Engineer: The target is a BLOC-1-related complex subunit 6 C-terminal helix domain-containing protein from flowering plants (Mesangiospermae), possibly just one domain of it.

Target sequence: MKEKDLIRAVEIVERDSIAIAESFASLFSSLRTSLSQVTSRSVDHVQCFSDAAGRLQESALDSATKGNLYVNSCLRLNEEMRGIDTLAMQLKVLRRNVDALDTAVNSLVRLP

Starting minibinder, 83 residues: DDIEVVKKAPKGPKKEMRALLKQAVKILEKAKDNVDNPRIKARLQAAIGLFEALIEVLKDDDADPDDIKEIVEEYREDLKSLS

In silico complex, binder last:
Amino acid sequence: MKEKDLIRAVEIVERDSIAIAESFASLFSSLRTSLSQVTSRSVDHVQCFSDAAGRLQESALDSATKGNLYVNSCLRLNEEMRGIDTLAMQLKVLRRNVDALDTAVNSLVRLP
Amino acid sequence: DDIEVVKKAPKGPKKEMRALLKQAVKILEKAKDNVDNPRIKARLQAAIGLFEALIEVLKDDDADPDDIKEIVEEYREDLKSLS
């Protein structure tokens, strides 16, 4: 086994590991933002209903508007959750590349 | 409850990532002990350092992209010192 093959196997694992770590960090950041939006817009939606009794038409329109913002925020959160499936696929590739690294190292160790 | 499920969903894949990186470190430590070329030993040590930094930054759920960029920049400085 050549040391060149070892270094190439290491470079592949490094590249994939960096990309996956960046994906985790982006996912954590996006989930935090999306969860904050869902929570904030849910509270706003509930607060609109408390104003409705005296100004029915105006409150109904405001409630519908804030309800649409809440629904759109939930849809965005669902899109971000699909990133977990992408991470799972990336981790399968990383495992394969770590196994290839192990093979390259074992070949180096076994060859006198 | 649903919010807590969403917060916990990435923890399984995160544990798997950290486990794979820990496996890679062990593999590279074995390789480093069995290679005579000091330049290659140093190259393997740089990779180990990168993986250990990534293992640590992913320990908690609060890593952000800037944390990863700092780790990558330090790793690239280590590679420069080898050339």
């Amino acid at each position: 086994m050549k040391e060149k093959d070892l270094i190439r196997a290491v470079e592949i694992v490094e590249r994939d590991s960096i990309a996956i770590a960046e994906s985790f960090a982006s996912l954590f950041s996006s989930l935090r933002t999306s969860l904050s939006q869902v929570t904030s817009r849910s509270v706003d939606h509930v607060q609109c209903f408390s104003d409705a009794a005296g100004r029915l038409q105006e409150s109904a329109l405001d409630s519908a508007t804030k309800g649409n913002l809440y629904v759109n925020s939930c849809l965005r959160l669902n899109e971000e959750m699909r990133g977990i499936d992408t991470l799972a696929m990336q981790l399968k590739v990383l495992r394969r590349n770590v196994d290839a690294l192990d093979t390259a190292v074992n070949s180096l160790v076994r060859l006198p | 409850d649903d919010i807590e499920v969403v917060k916990k969903a990435p923890k399984g894949p995160k544990k798997e990532m950290r486990a794979l990186l820990k496996q890679a470190v062990k593999i590279l430590e074995k390789a480093k002990d069995n290679v005579d070329n000091p330049r290659i030993k140093a190259r393997l040590q740089a990779a180990i350092g990168l993986f250990e930094a990534l293992i640590e930054v992913l320990k908690d759920d609060d890593a952000d992209p800037d944390d990863i960029k700092e780790i990558v920049e330090e790793y690239r400085e280590d590679l420069k010192s080898l050339s």

What is the site like?

Analyst: It is helical and largely hydrophobic, including target Ile18, Phe24, Phe28, Leu91 and Val105, with charged residues such as Glu14 and Arg32 among them. The binder meets it with three helices. All structures and outcomes here are computed, not measured.

Engineer: Each round changes the best binder so far, the reference. What does Val72Ile do?

Analyst: It is predicted to bind far better and becomes the reference. In helix 3, valine touches target Ile18, while isoleucine also reaches Glu22. The extra carbon probably fills space between the helices, though contacts shift elsewhere too, with binder Pro65 gaining target Phe28 and Ser29.

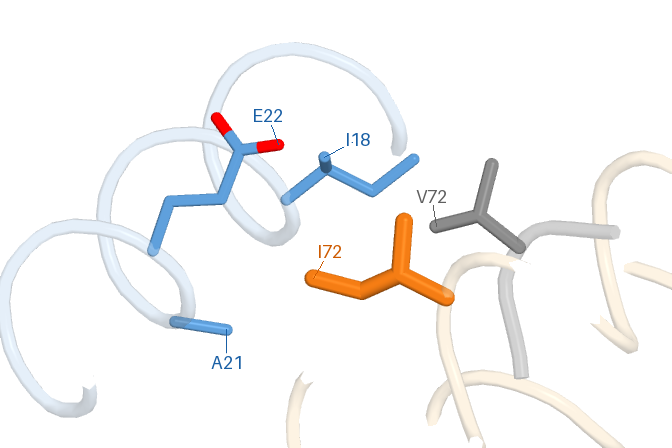
Val72Ile, with the old side chain gray, the new one orange, and target Ile18, Ala21 and Glu22 blue. Throughout, dashed lines are the polar contacts of just the one model drawn; the discussion ignores those that don't recur across predictions.

Engineer: And Ala63Pro, in the loop before helix 3?

Analyst: The modelled interface improves, so the change is kept. Both residues lie against target Phe28, but nearby binder Pro65 now meets target Arg32. Proline restricts the backbone and may steady the loop in a suitable shape.

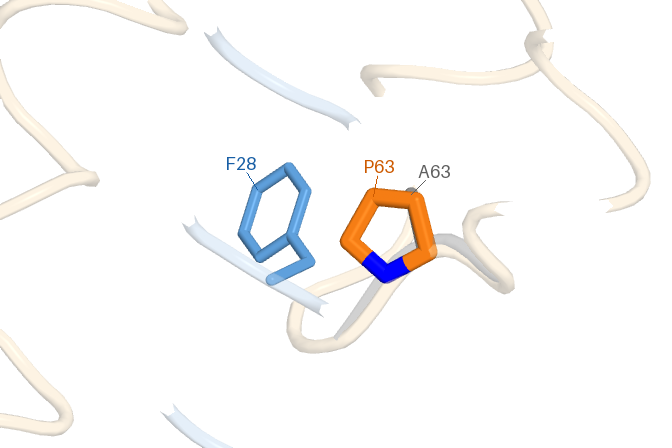
Ala63Pro beside target Phe28.

Engineer: What about Lys14Ala in helix 1?

Analyst: Predicted binding is about the same, and the reference stays. Lysine lies along target Phe24 and Phe28, whereas alanine reaches only Phe24. The long side chain apparently adds little.

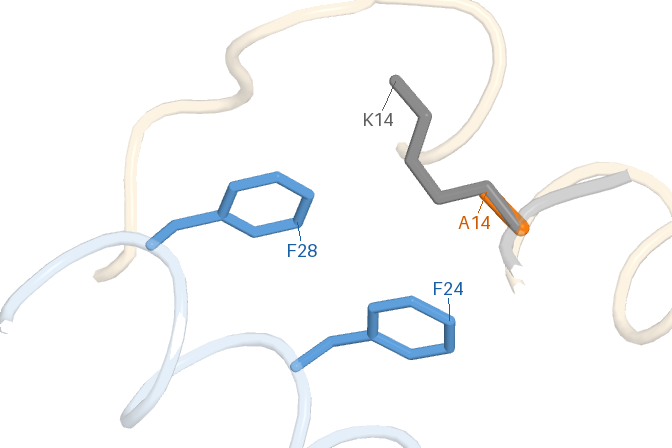
Lys14Ala with target Phe24 and Phe28.

Engineer: How does Phe51Asp fare in helix 2?

Analyst: It is predicted to bind worse and is dropped. The ring covers target Val13, Glu14 and Ser17, while aspartate only grazes Ser17. Replacing a hydrophobic group with a negative charge near that glutamate is the likely cost.

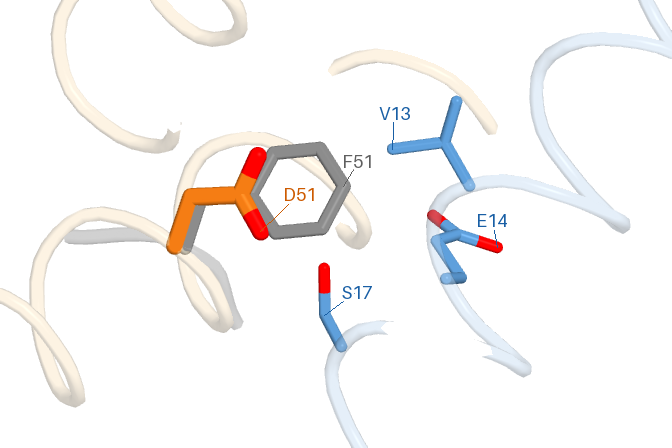
Phe51Asp with target Val13, Glu14 and Ser17.

Engineer: What happens with Val6Asn in helix 1 plus Leu54Trp in helix 2?

Analyst: The modelled interface holds level, so neither is kept. Asparagine retains target Leu31 and trades Leu77 for a hydrogen bond to Glu80. Tryptophan retains target Ala21, adds Ile18 and hydrogen-bonds to Ser17. The new bonds may merely repay the cost of taking polar groups out of water.

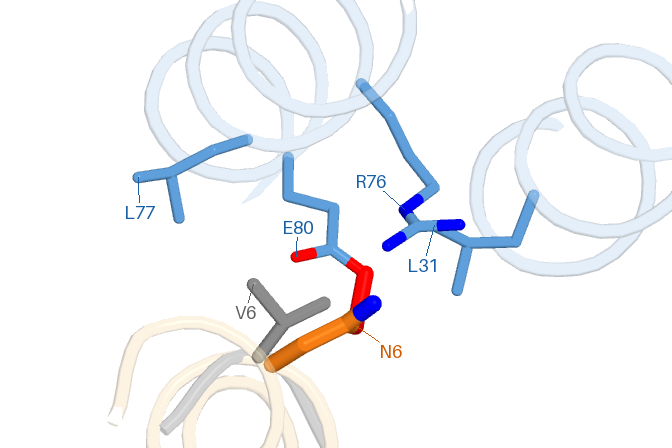
Val6Asn with target Leu31, Arg76, Leu77 and Glu80.

Engineer: And Lys30Met in helix 1 with Pro65Phe in helix 3?

Analyst: The modelled interface deteriorates sharply, and both are discarded. Lysine touches target Val105 and Val109 and hydrogen-bonds to Asn106; methionine just brushes Val105. Proline sits against target Ala25, Phe28, Ser29 and Arg32, whereas phenylalanine meets Glu22 and Ala25. The larger ring may not fit there, but either change could be responsible.

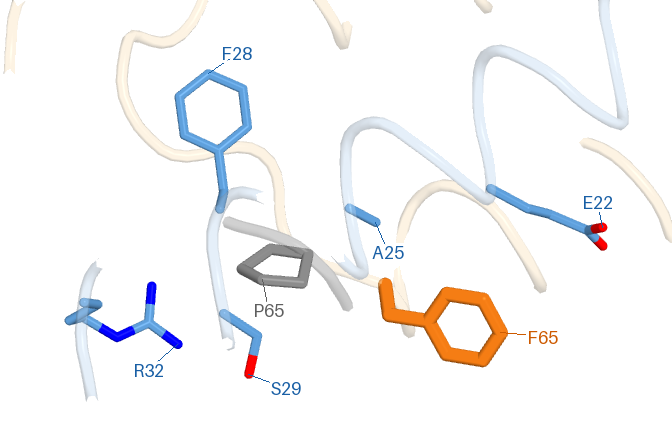
Pro65Phe with target Glu22, Ala25, Phe28, Ser29 and Arg32.

Engineer: What about Lys30His with Phe51Leu?

Analyst: The pair is predicted to bind about as well as the reference, which stands. Histidine loses the hydrogen bond to target Asn106 and only skims Val105 and Val109. Leucine makes faint contact with target Val13 and Ser17. This suggests that neither the bond nor the ring is essential, and fits charge being the trouble with aspartate.

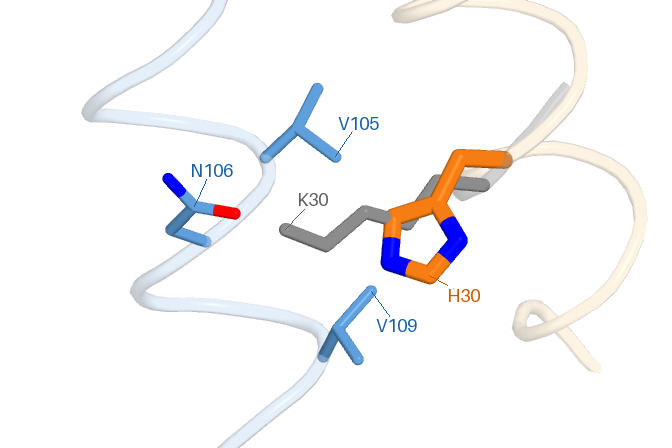
Lys30His with target Val105, Asn106 and Val109.

Engineer: How does a round with Ile68Val and Ile72Val, both in helix 3, turn out?

Analyst: That design is predicted to bind far worse, so both isoleucines stay. Position 68 loses target Phe24, Ala25 and Phe28, keeping Ala21 and gaining Glu22. Position 72 loses target Glu22. Shorter side chains probably loosen the fit, but since Ile72Val undoes a large gain, the share due to Ile68Val is unknown.

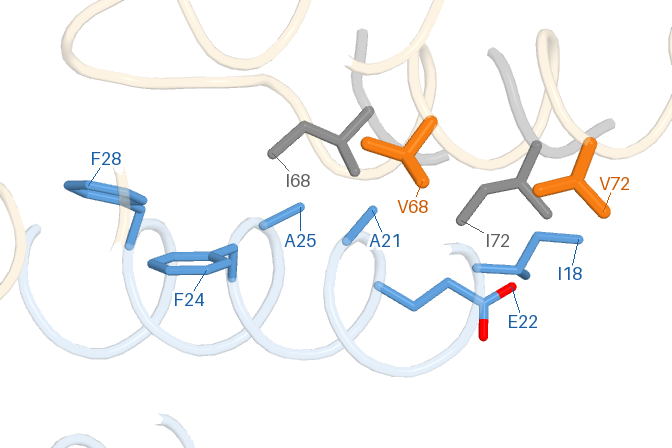
Ile68Val and Ile72Val with target Ile18, Ala21, Glu22, Phe24, Ala25 and Phe28.

Engineer: What does Pro13Lys do in helix 1?

Analyst: Predicted binding hardly moves, and proline stays. Lysine keeps target Phe24 and Leu87 and adds Ala88 and Leu91. Binder Pro10 and Ile68 lose contact with target Phe28 and Phe24 respectively, which may offset that.

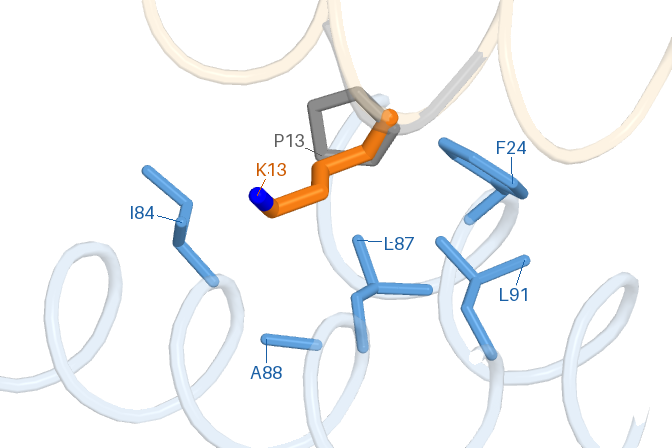
Pro13Lys with target Phe24, Ile84, Leu87, Ala88 and Leu91.

Engineer: And Asp1Asn at the binder's tip, with Pro10Leu in helix 1?

Analyst: This design is predicted to bind better, and both changes enter the reference. Position 1 has no stable target contact either way. Leucine keeps target Leu27, Phe28 and Ile84 and exchanges Leu31 for Phe24. It suits that hydrophobic patch and generally favors a helix more than proline does, a plausible explanation, though neither change is tested alone.

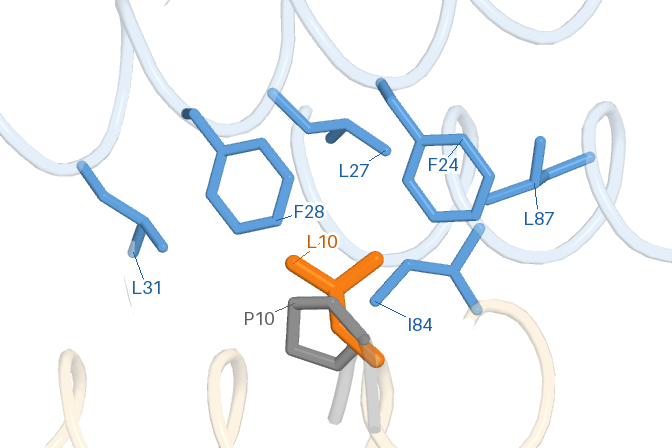
Pro10Leu with target Phe24, Leu27, Phe28, Leu31, Ile84 and Leu87.

Engineer: What about Arg76Leu in helix 3?

Analyst: The modelled interface is no better or worse, so arginine remains. It only grazes target Ile18 and Glu22, and leucine makes no lasting contact. The position seems peripheral.

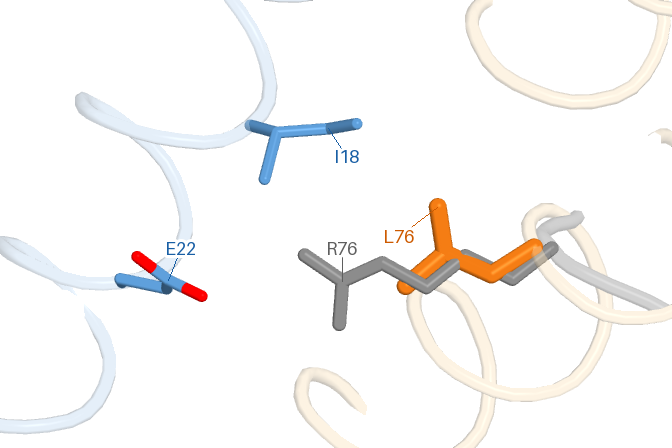
Arg76Leu with target Ile18 and Glu22.

Engineer: How does Glu16Leu fare in helix 1?

Analyst: It is predicted to bind much the same and is not adopted. Both side chains touch target Leu91, but leucine gives up a salt bridge to Arg95. That bridge may be worth little, as is common where water competes for the charges.

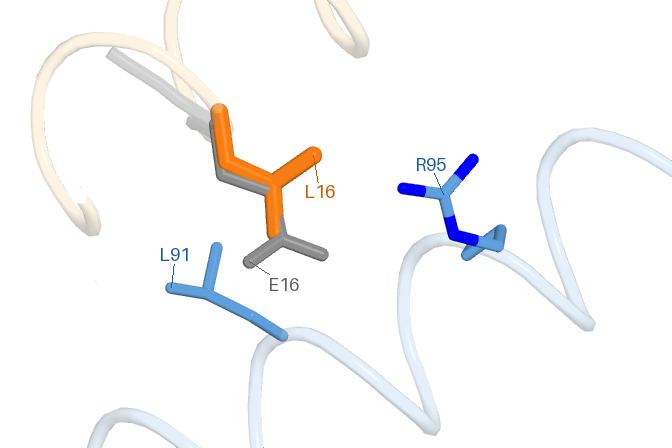
Glu16Leu with target Leu91 and Arg95.

Engineer: And Ala31Leu, further along that helix?

Analyst: Predicted binding stays level, and alanine is retained. Alanine touches target Leu6 and Val105, while leucine keeps only Val105, so the added bulk finds no new partner.

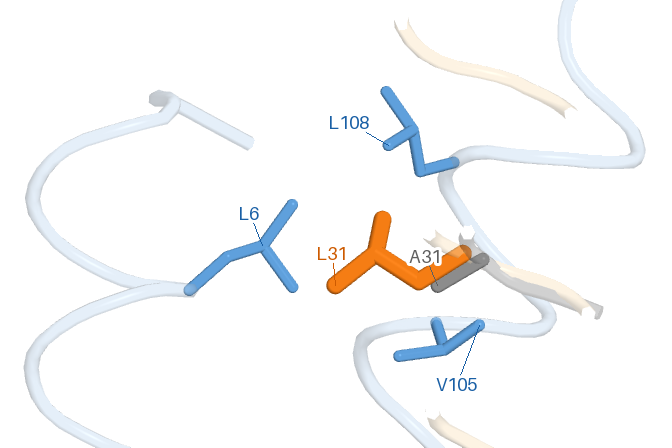
Ala31Leu with target Leu6, Val105 and Leu108.

Engineer: What comes of Leu54His with Pro65Tyr?

Analyst: The modelled interface deteriorates greatly, and neither is kept. Leucine rests on target Ala21, whereas histidine scarcely reaches Ala21 or Ser17. Tyrosine keeps target Ala25 and Phe28 and gains Phe24, but loses Ser29 and Arg32, as phenylalanine does. That points to a poor fit for aromatics at binder position 65, although both come with a second change.

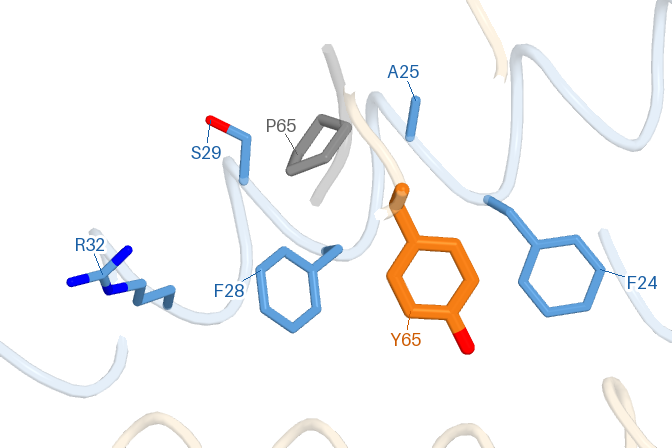
Pro65Tyr with target Phe24, Ala25, Phe28, Ser29 and Arg32.

Engineer: What does Lys14Ala do now that the reference carries Leu10?

Analyst: Predicted binding is again essentially unchanged, and lysine stays. Alanine keeps target Phe24 and loses Phe28, a contact that appears dispensable in both backgrounds.

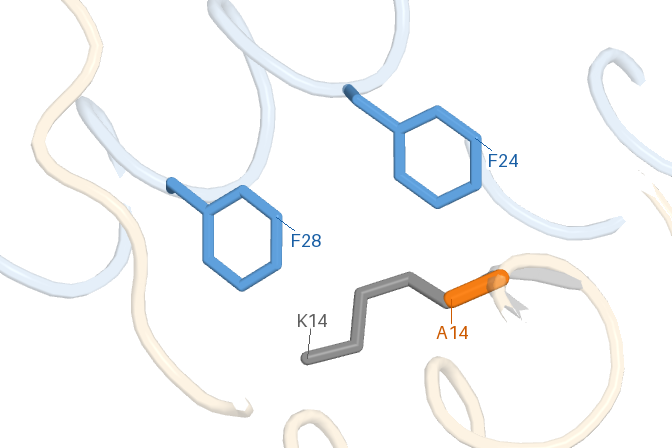
Lys14Ala beside target Phe24 and Phe28.

Engineer: And Ile3Glu in helix 1 with Leu58Met in helix 2?

Analyst: The modelled interface is about as good, so the reference holds. Glutamate keeps target Ser34 and swaps Leu35 for Leu31, while methionine meets target Phe24 just as leucine does. Both positions seem to allow some variation.

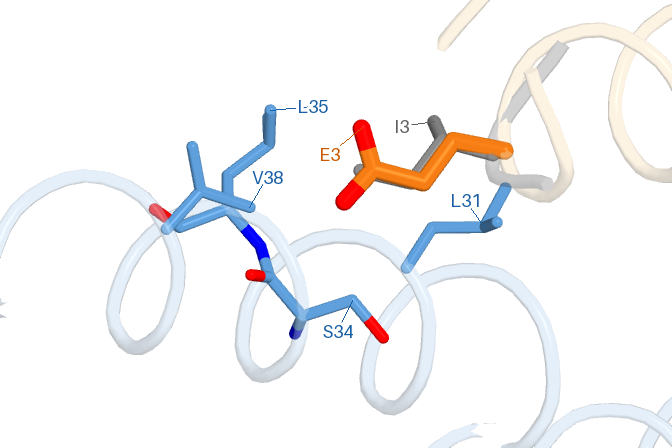
Ile3Glu with target Leu31, Ser34, Leu35 and Val38.

Engineer: Which design is best overall?

Analyst: The one carrying Asp1Asn, Pro10Leu, Ala63Pro and Val72Ile. It is predicted to bind far better than the start, and its interface is modelled with confidence.

Its sequence: NDIEVVKKALKGPKKEMRALLKQAVKILEKAKDNVDNPRIKARLQAAIGLFEALIEVLKDDDPDPDDIKEIIEEYREDLKSLS

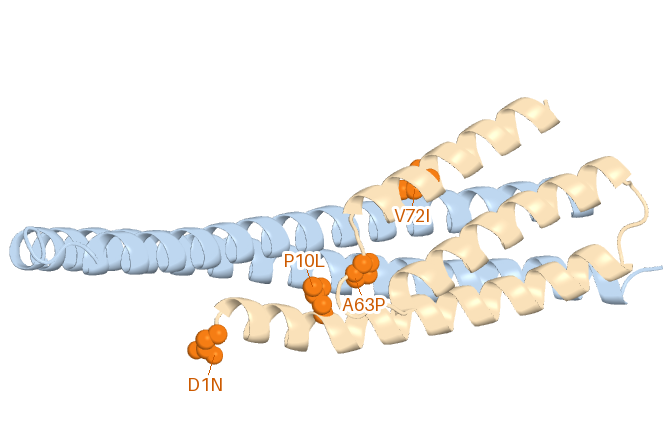
The final complex, with the target pale blue, the binder pale orange and the changed side chains as orange spheres.

Engineer: So what does this target want from a binder?

Analyst: The predictions favor closely fitted hydrophobic side chains. The clearest cases are binder Ile72 against target Ile18 and Glu22, and binder Pro63 against target Phe28. Paired changes give less certain support to binder Leu10 in the patch around target Phe24 and Phe28, compact binder Pro65 by target Ser29 and Arg32, and binder Ile68 over target Ala21 and Ala25. Binder position 51 seems to want a nonpolar side chain, though not necessarily a ring.

They disfavor aspartate at 51, shortening 68 and 72 together and, probably, aromatics at 65. Extra bulk at 31, or polar contacts gained or lost at 6, 16 and 54, brings no predicted benefit.